The site to be bound on this target, a carbohydrate-binding module family 13 protein from Moniliophthora roreri, poses a mixed chemical problem. Its tryptophans and prolines offer nonpolar surface, but they lie among acidic side chains, histidines and an arginine. A binder has to cover the rings while leaving nearby polar groups either a partner or access to water.

Target sequence: MAPEAGKTYHIINLKTGNALDLADDGRVTGYELHGGENQRWRVEHDGNHFTLQTDKGPYLSRWSEDEGTPVVGSNDSCYWDIWPDRNNGSVFRLYVPGAPTPMNIDLSDHGNPANGTPVTLWTEWEGEHQAWKFEEC

The starting design is a 70-residue minibinder that meets the target with an N-terminal loop, two helices and the loop connecting them.

Starting sequence: VPPRFNPARFAGYTVERLERFLARRRRKHERRLRASKGYSEEDIAEALAHYERMSAENIEQHRAFLAARQ

Structure prediction before any mutation:
């Protein structure tokens, strides 16, 4: 189901089943789903420009738009474009708005299932480690 | 559908310039894939094939765009 404004989601990596998780050090990683506040992401949007805010307060953010940039939590809002996966309309990809080539979030090392695996910005390809399920929580 | 490339960024490019830009980004993409853990040669080939398909489509769209402006 496409994410709806005002709703909160667990955001689950298609390949590994790990949740999008805000770590204590401010990095965003893949981590085993436990349902804590740092894995609960409130979605708001204006058209296709989305913000995703943990129940702890920080927004899903980035300090740069270069490939390989870590995804982080920030107290300042940050926009993402969320689109269905090209091959599977039930899952989604989070893109940097206005990037010159498609740049989306990526669970590092081809979706390493280890807890704490960094989520970074990466050029889009068909890898399922770049696709995410939004599960209302 | 998600945009493959941002056409506004390329409105002033010749086809040749766009081709050079996309080729440079391909080399960077391949380099990062090879430096990352968890990617077999088959995985790298799939990622680069995806990139090449996107590039070819955008080059052809750009040719049509320039032709329509003539």
């Amino acid at each position: 189901m496409a994410p709806e404004a005002g709703k909160t989601y667990h955001i689950i990596n298609l390949k590994t089943g790990n949740a999008l998780d805000l770590a204590d050090d401010g990095r965003v990683t893949g981590y085993e789903l436990h349902g804590g506040e740092n894995q609960r992401w409130r979605v708001e949007h204006d058209g296709n420009h989305f913000t995703l805010q943990t129940d702890k307060g920080p927004y899903l953010s980035r300090w740069s738009e270069d490939e390989g940039t870590p995804v982080v939590g920030s107290n300042d809002s940050c926009y993402w474009d969320i689109w269905p996966d090209r091959n599977n309309g039930s899952v989604f990809r989070l893109y940097v708005p206005g990037a010159p080539t498609p740049m989306n979030i990526d669970l590092s090392d081809h979706g390493n299932p280890a807890n704490g695996t960094p989520v970074t910005l990466w050029t889009e390809w068909e890898g399922e480690h770049q696709a995410w399920k939004f599960e209302e929580c | 559908v998600p945009p493959r490339f941002n056409p506004a960024r390329f409105a002033g490019y010749t086809v040749e310039r766009l081709e050079r830009f996309l080729a440079r980004r391909r080399r960077k993409h391949e380099r990062r894939l090879r430096a990352s853990k968890g990617y077999s040669e088959e995985d790298i080939a799939e990622a680069l094939a995806h990139y090449e398909r996107m590039s070819a489509e955008n080059i052809e769209q750009h040719r049509a765009f320039l032709a329509a402006r003539q």

All structures and binding effects described here are computed rather than measured.

## Variant 1: R4→W

The predicted effect of R4→W on binding is favorable. In the binder's N-terminal loop, R4 lies against target R86, putting two positive charges close together. W4 instead rests on target T101 and P102. Relief of repulsion and the new nonpolar contact are both plausible reasons for the gain, which comes despite the loss of hydrogen bonds from binder R32 to the target's E67 backbone and from binder S36 to target D109. The mutation is carried forward.

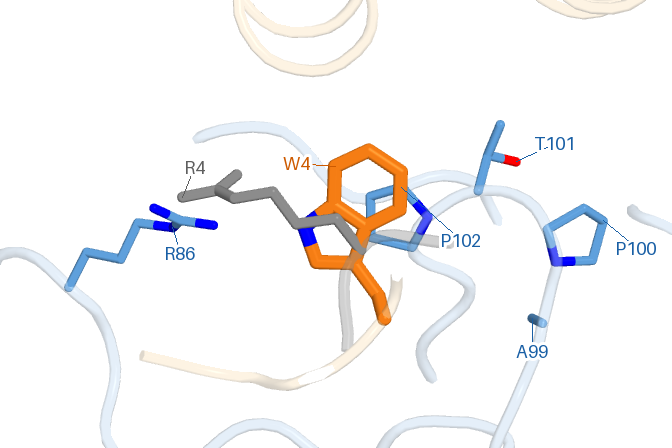
R4→W near target R86, T101 and P102, with the old binder laid onto the new pose, the old side chain gray, the new one orange and target residues blue. These views use one predicted model apiece and draw its polar contacts as dashes; a bond that most other predictions lack is treated as absent in the text.

## Variant 2: D43→L

With D43→L in place, predicted binding stays level. In helix 2 of the binder, D43 contacts target H110 and hydrogen-bonds to it. Leucine gives up the bond but lies against both H110 and W125 of the target, so added packing may offset the polar loss. D43 stays.

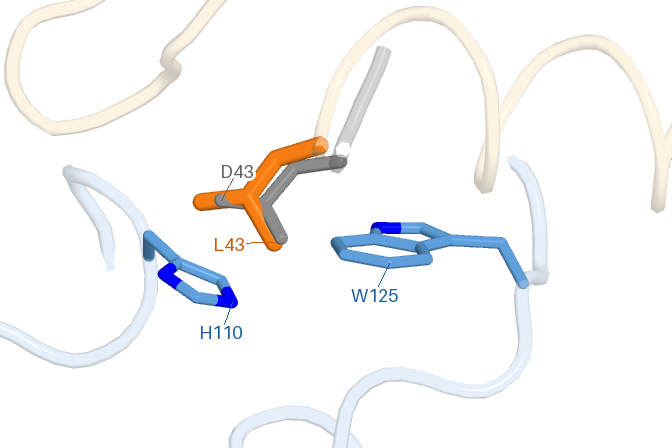
D43→L beside target H110 and W125.

## Variant 3: P3→E

Per the model, P3→E probably does not alter affinity for the target. The proline in the binder's N-terminal loop sits against target W83, which glutamate only grazes. That ring-to-ring contact appears to contribute little, and the mutation is not adopted.

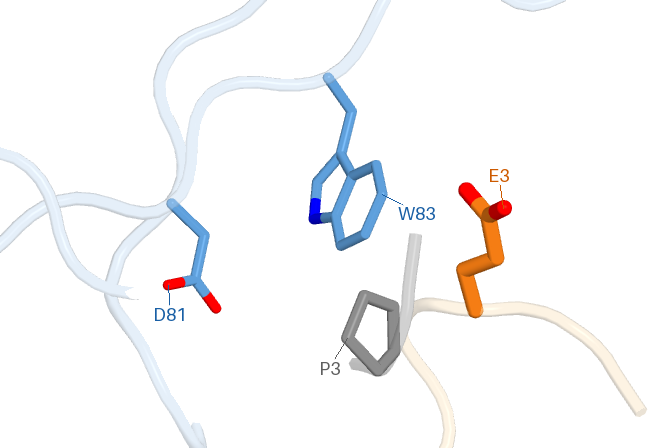
P3→E with target D81 and W83.

## Variant 4: A47→L

A47→L in the binder is expected to lower affinity sharply. A47, in helix 2, lies against target W125. The leucine variant cannot be placed on the target with confidence, so its contacts are unknown. A reasonable inference is that the helix approaches the tryptophan closely enough to fit a methyl group but not a larger, branched side chain. A47 is retained.

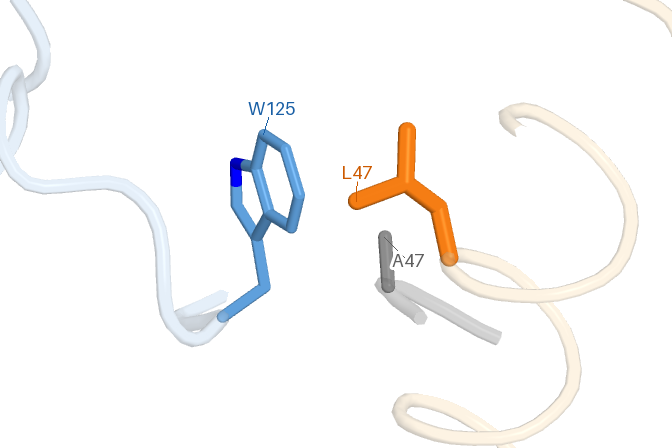
A47→L next to target W125.

## Variant 5: W4→I

Following W4→I, modelled binding is essentially unaltered. Where the binder's tryptophan rests on target T101 and P102, isoleucine only brushes these residues and R86. Since the looser contact carries no clear cost, the gain in variant 1 probably owes more to removing arginine than to adding an aromatic ring. The best design so far keeps W4.

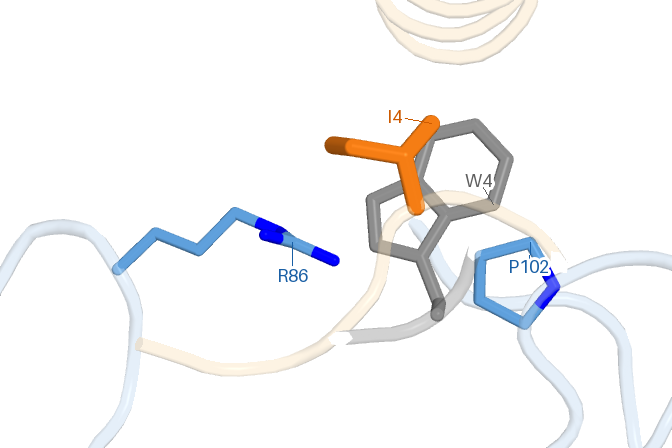
W4→I near target R86 and P102, with the old binder superimposed on the new pose.

## Variant 6: V1→W

The V1→W mutation is predicted to be neutral with respect to affinity. Valine at the binder's N-terminus makes only glancing contact with target W83 and R86, while tryptophan settles against R86. An aromatic ring can pair well with arginine, but a chain end may be too mobile to profit. V1 remains.

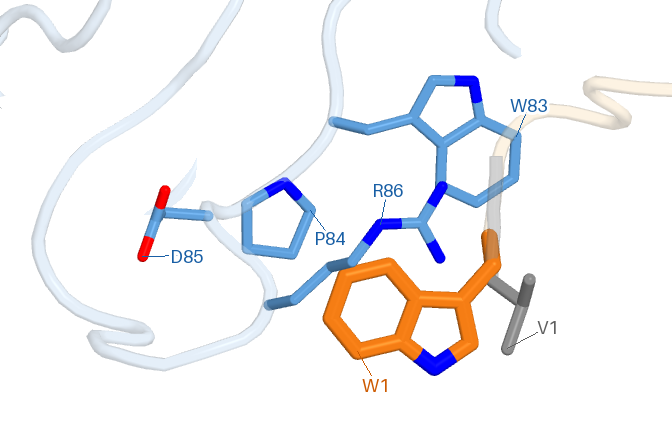
V1→W alongside target W83, P84, D85 and R86.

## Variant 7: N6→M

The computed effect of N6→M on binding is neutral. In the best design so far, loop residue N6 just reaches target G98, and methionine finds no lasting partner. There seems to be little to lose here, and the longer nonpolar chain adds nothing. The mutation is set aside.

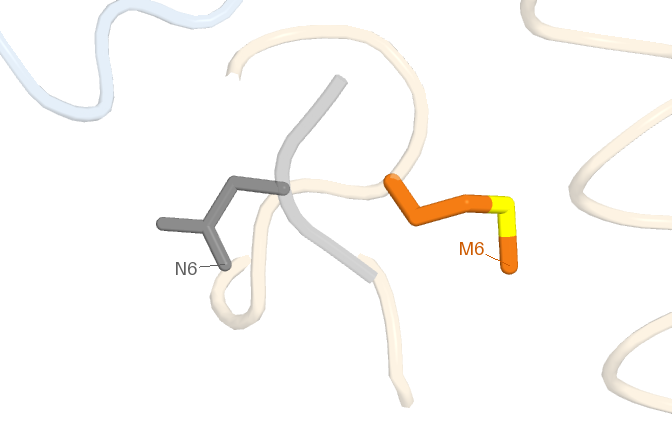
N6→M with the old binder laid onto the new pose and no target residue close enough to be drawn.

## Variant 8: W4→Y

With W4→Y in place, predicted binding holds steady. Tyrosine keeps the contact with target P102, gives up T101, and both touches and hydrogen-bonds to target R86. Three uncharged side chains with different contacts thus perform alike at binder position 4, which supports the inference that avoiding the like charge matters most. W4 stays.

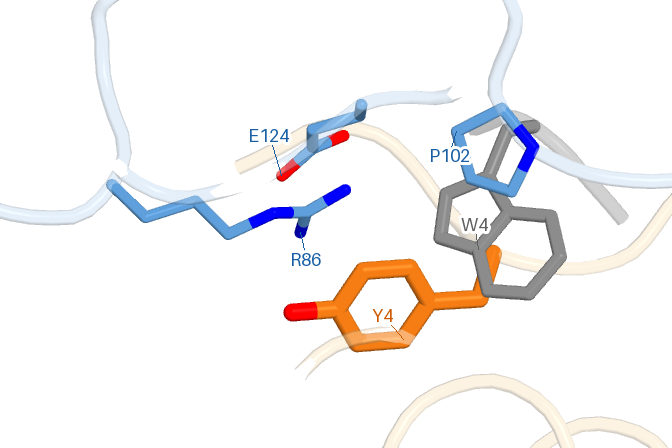
W4→Y near target R86, P102 and E124, with the old binder overlaid on the new pose.

## Variant 9: R32→S

Per the model, R32→S probably leaves affinity unchanged. R32, in helix 1 of the binder, lies against target E67 and W122. Serine keeps both contacts and adds a hydrogen bond to E67. Elsewhere, binder R25 gains contact with target T101 and binder S36 regains its bond to target D109, while binder M54 leaves target E124. These shifts bring no clear net benefit, and serine is not adopted.

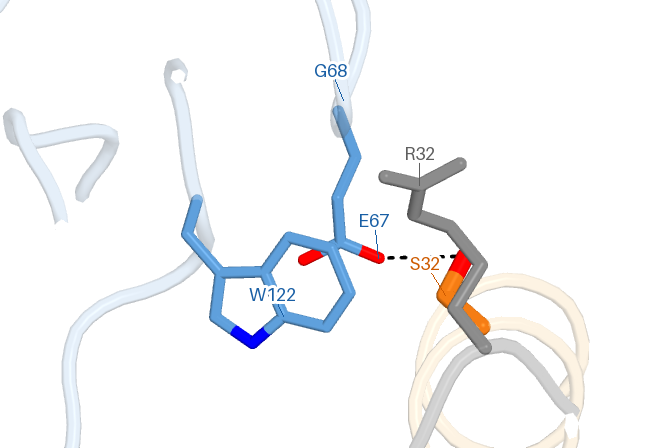
R32→S with target E67, G68 and W122.

## Variant 10: R53→H

R53→H in the binder is expected to leave affinity intact. R53, in helix 2, forms a salt bridge with target E126, whereas histidine makes no persistent contact. The bridge appears dispensable, as often happens when water can solvate both charges. With nothing gained, R53 remains.

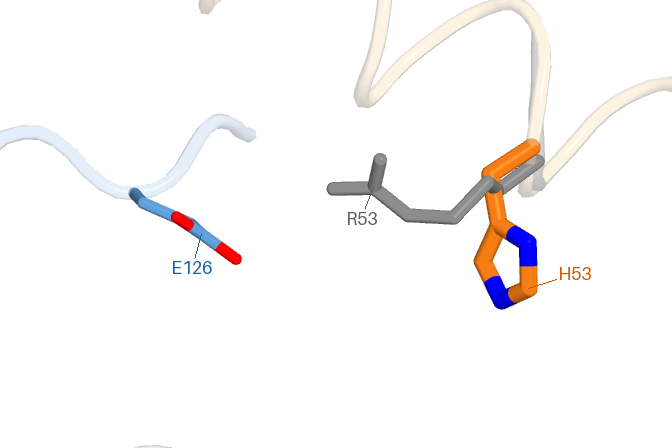
R53→H and target E126.

## Variant 11: Y39→F

Following Y39→F, predicted binding is reduced. From the loop between the binder's helices, Y39 nestles against target D109, H110 and W125 and hydrogen-bonds to H129 and the H110 backbone. Phenylalanine still touches H110 and W125, but loses both bonds and the D109 contact. The two residues differ only by a hydroxyl, which suggests that this group anchors the ring among polar neighbors. Y39 is retained.

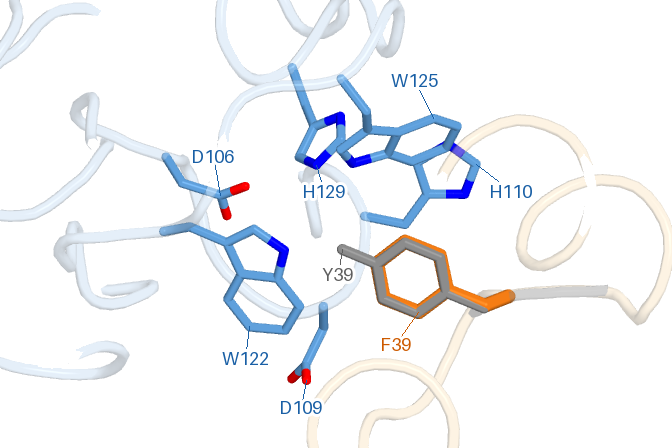
Y39→F among target D109, H110, W125 and H129.

## Variant 12: V1→D

The V1→D mutation is neutral with respect to modelled affinity. Binder V1 skims target W83 and R86, and aspartate keeps only the faint W83 contact. Although its charge complements R86, no salt bridge appears. As with tryptophan, the terminal position seems indifferent, and V1 stays.

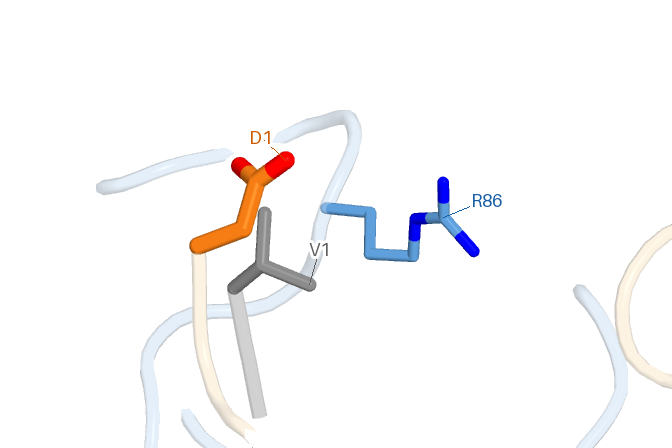
V1→D with target R86.

## Variant 13: S36→A

The effect of S36→A on binding is computed to be favorable. In the best design so far, S36 of the connecting loop makes only marginal contact with target D109 and W122 and has no hydrogen bond to either. Alanine sits against W122, and a methyl group probably suits that ring better than a hydroxyl with no target partner. Binder R32 also regains its bond to the target's E67 backbone, which may contribute, while binder M54 loses contact with target E124. The mutation is carried forward alongside R4→W.

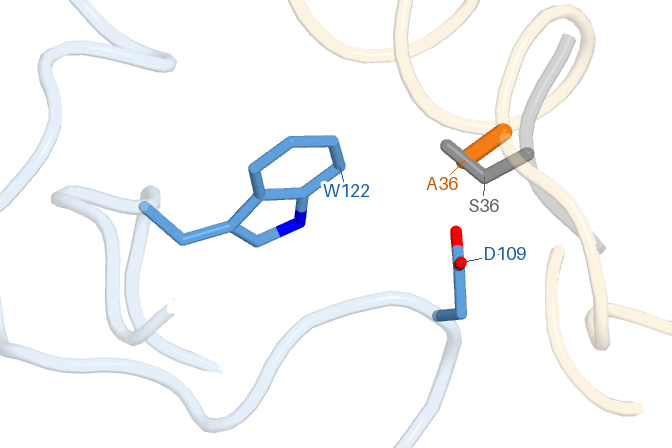
S36→A beside target D109 and W122.

## Variant 14: E57→Y

With E57→Y in place, modelled binding stays level. Neither glutamate nor tyrosine at this position in the binder's helix 2 holds a contact with the target, which probably explains why trading a charge for a ring matters so little. E57 remains.

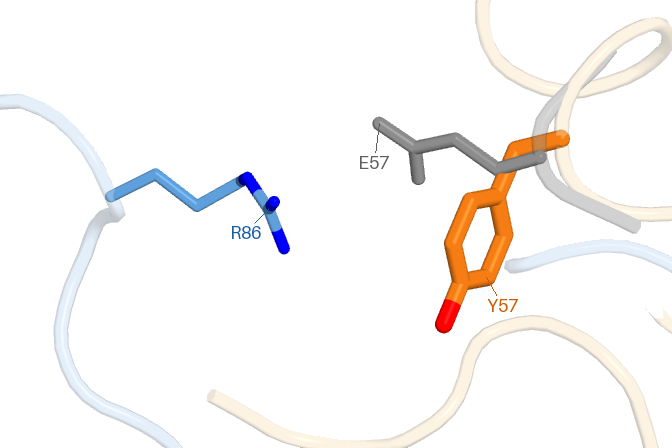
E57→Y with target R86.

## Variant 15: Y51→K

Per the model, Y51→K probably lowers affinity by a wide margin. Y51, in helix 2 of the binder, only lightly touches target T101 and T123, and lysine actually sits more firmly against T123. The contacts therefore do not explain the loss. Lysine may bring a charge into a sheltered spot, or the ring may support the binder's own fold, but both ideas are conjecture. Y51 is retained.

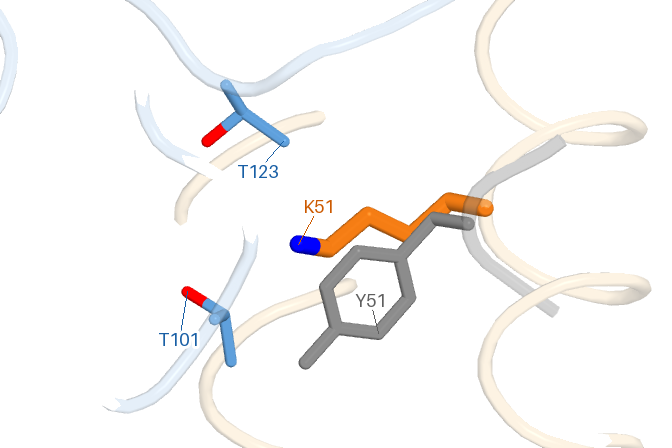
Y51→K near target T101 and T123.

## Variant 16: R32→N

R32→N in the binder is expected to raise affinity. Both side chains lie against target E67 and W122, but arginine hydrogen-bonds to the E67 backbone and asparagine to its side chain. A compact amide may fit better between the acid and the ring. Serine makes similar contacts without a gain, however, so the bond alone is not a sufficient explanation. Serine is also tested without A36, which leaves open whether geometry or context makes the difference. N32 joins W4 and A36 in the best design so far.

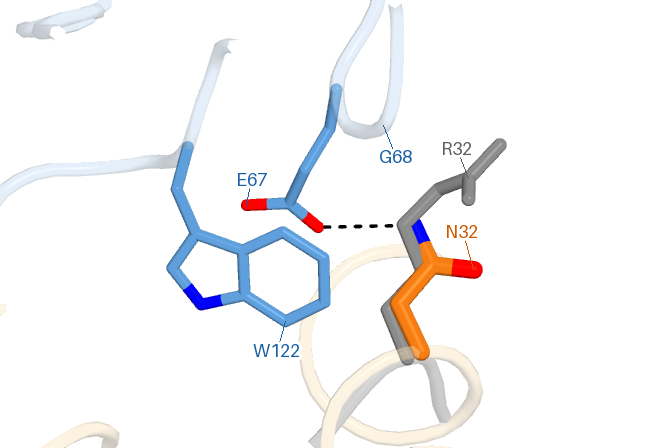
R32→N beside target E67, G68 and W122.

## Variant 17: P2→Q

Following P2→Q, computed binding is about the same. In the binder's N-terminal loop, proline's packing against target R86 gives way to a hydrogen bond from glutamine, and binder E57 gains a salt bridge to the same arginine. These polar links may only repay the lost packing and the cost of shedding water. P2 stays.

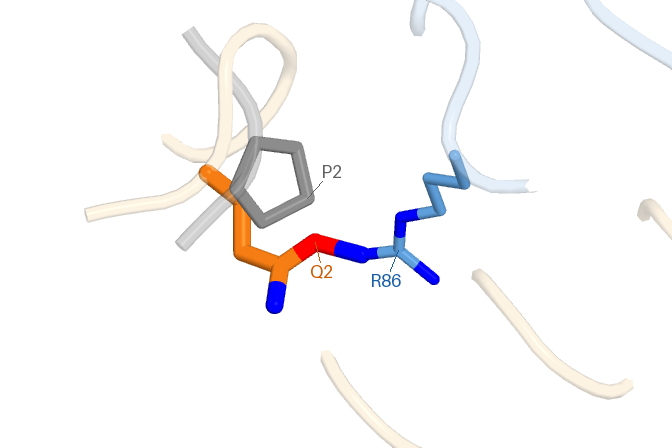
P2→Q next to target R86.

## Variant 18: K28→R

The K28→R mutation has no clear effect on predicted affinity. Both side chains, in helix 1 of the binder, only graze target E67, so the charge is conserved and no salt bridge forms. Binder W4 exchanges its contact with target T101 for one with R86, consistent with the tolerance already seen at position 4. K28 remains.

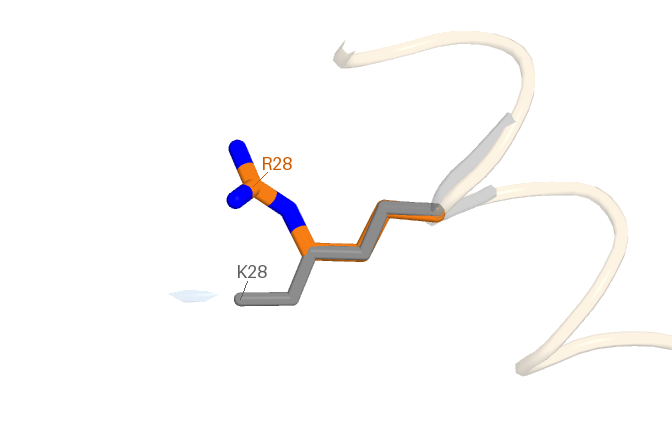
K28→R, with no target residue near enough to be drawn.

## Variant 19: P3→Q

The modelled effect of P3→Q on binding is neutral. The binder's loop loses its proline contact with target W83, and glutamine makes no stable replacement. This agrees with the glutamate variant in suggesting that the contact is optional. The mutation is not adopted.

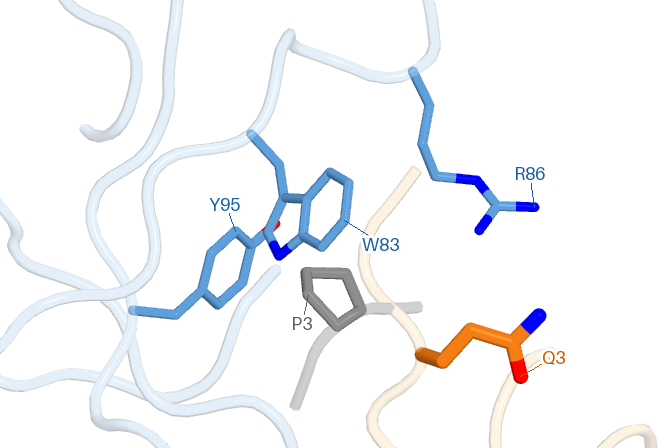
P3→Q with target W83, R86 and Y95.

## The resulting design

The best design overall carries R4→W, S36→A and R32→N. It is predicted to bind far better than the starting design, and its interface is modelled with confidence.

Final sequence: VPPWFNPARFAGYTVERLERFLARRRRKHERNLRAAKGYSEEDIAEALAHYERMSAENIEQHRAFLAARQ

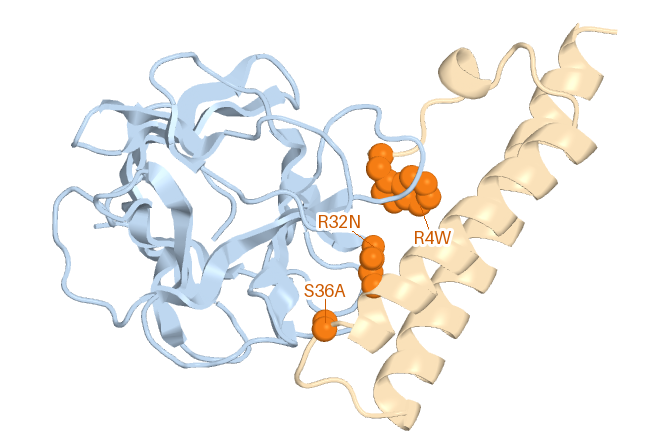
The whole final complex, with the target pale blue, the binder pale orange and side chains that differ from the start shown as orange spheres.

## What the target wants from a binder

The predictions favor a close fit around target W122 and W125, with small nonpolar side chains facing the rings. Alanine is preferred to serine at binder position 36, and strongly preferred to leucine at 47. Around these, they favor well-placed, uncharged hydrogen-bonding groups: tyrosine at binder position 39, with its hydroxyl reaching target H129, and asparagine at 32, beside target E67. They also favor keeping binder Y51, which rests on target T101 and T123 in the final design. Near target R86, an uncharged residue is preferred at binder position 4, where tryptophan, isoleucine and tyrosine serve about equally.

Binder R9, F10 and F21 on target P100, binder L33 on target W122, and binder H50 on target E124 and W125 also form part of the modelled interface, although no variant tests them. The mutations tried at binder positions 1, 2, 3, 6, 28, 43, 53 and 57 change predicted binding little, even when a hydrogen bond or salt bridge comes or goes. What the predictions disfavor in the binder is arginine at position 4, added bulk at 47, loss of the hydroxyl at 39, and lysine in place of the ring at 51.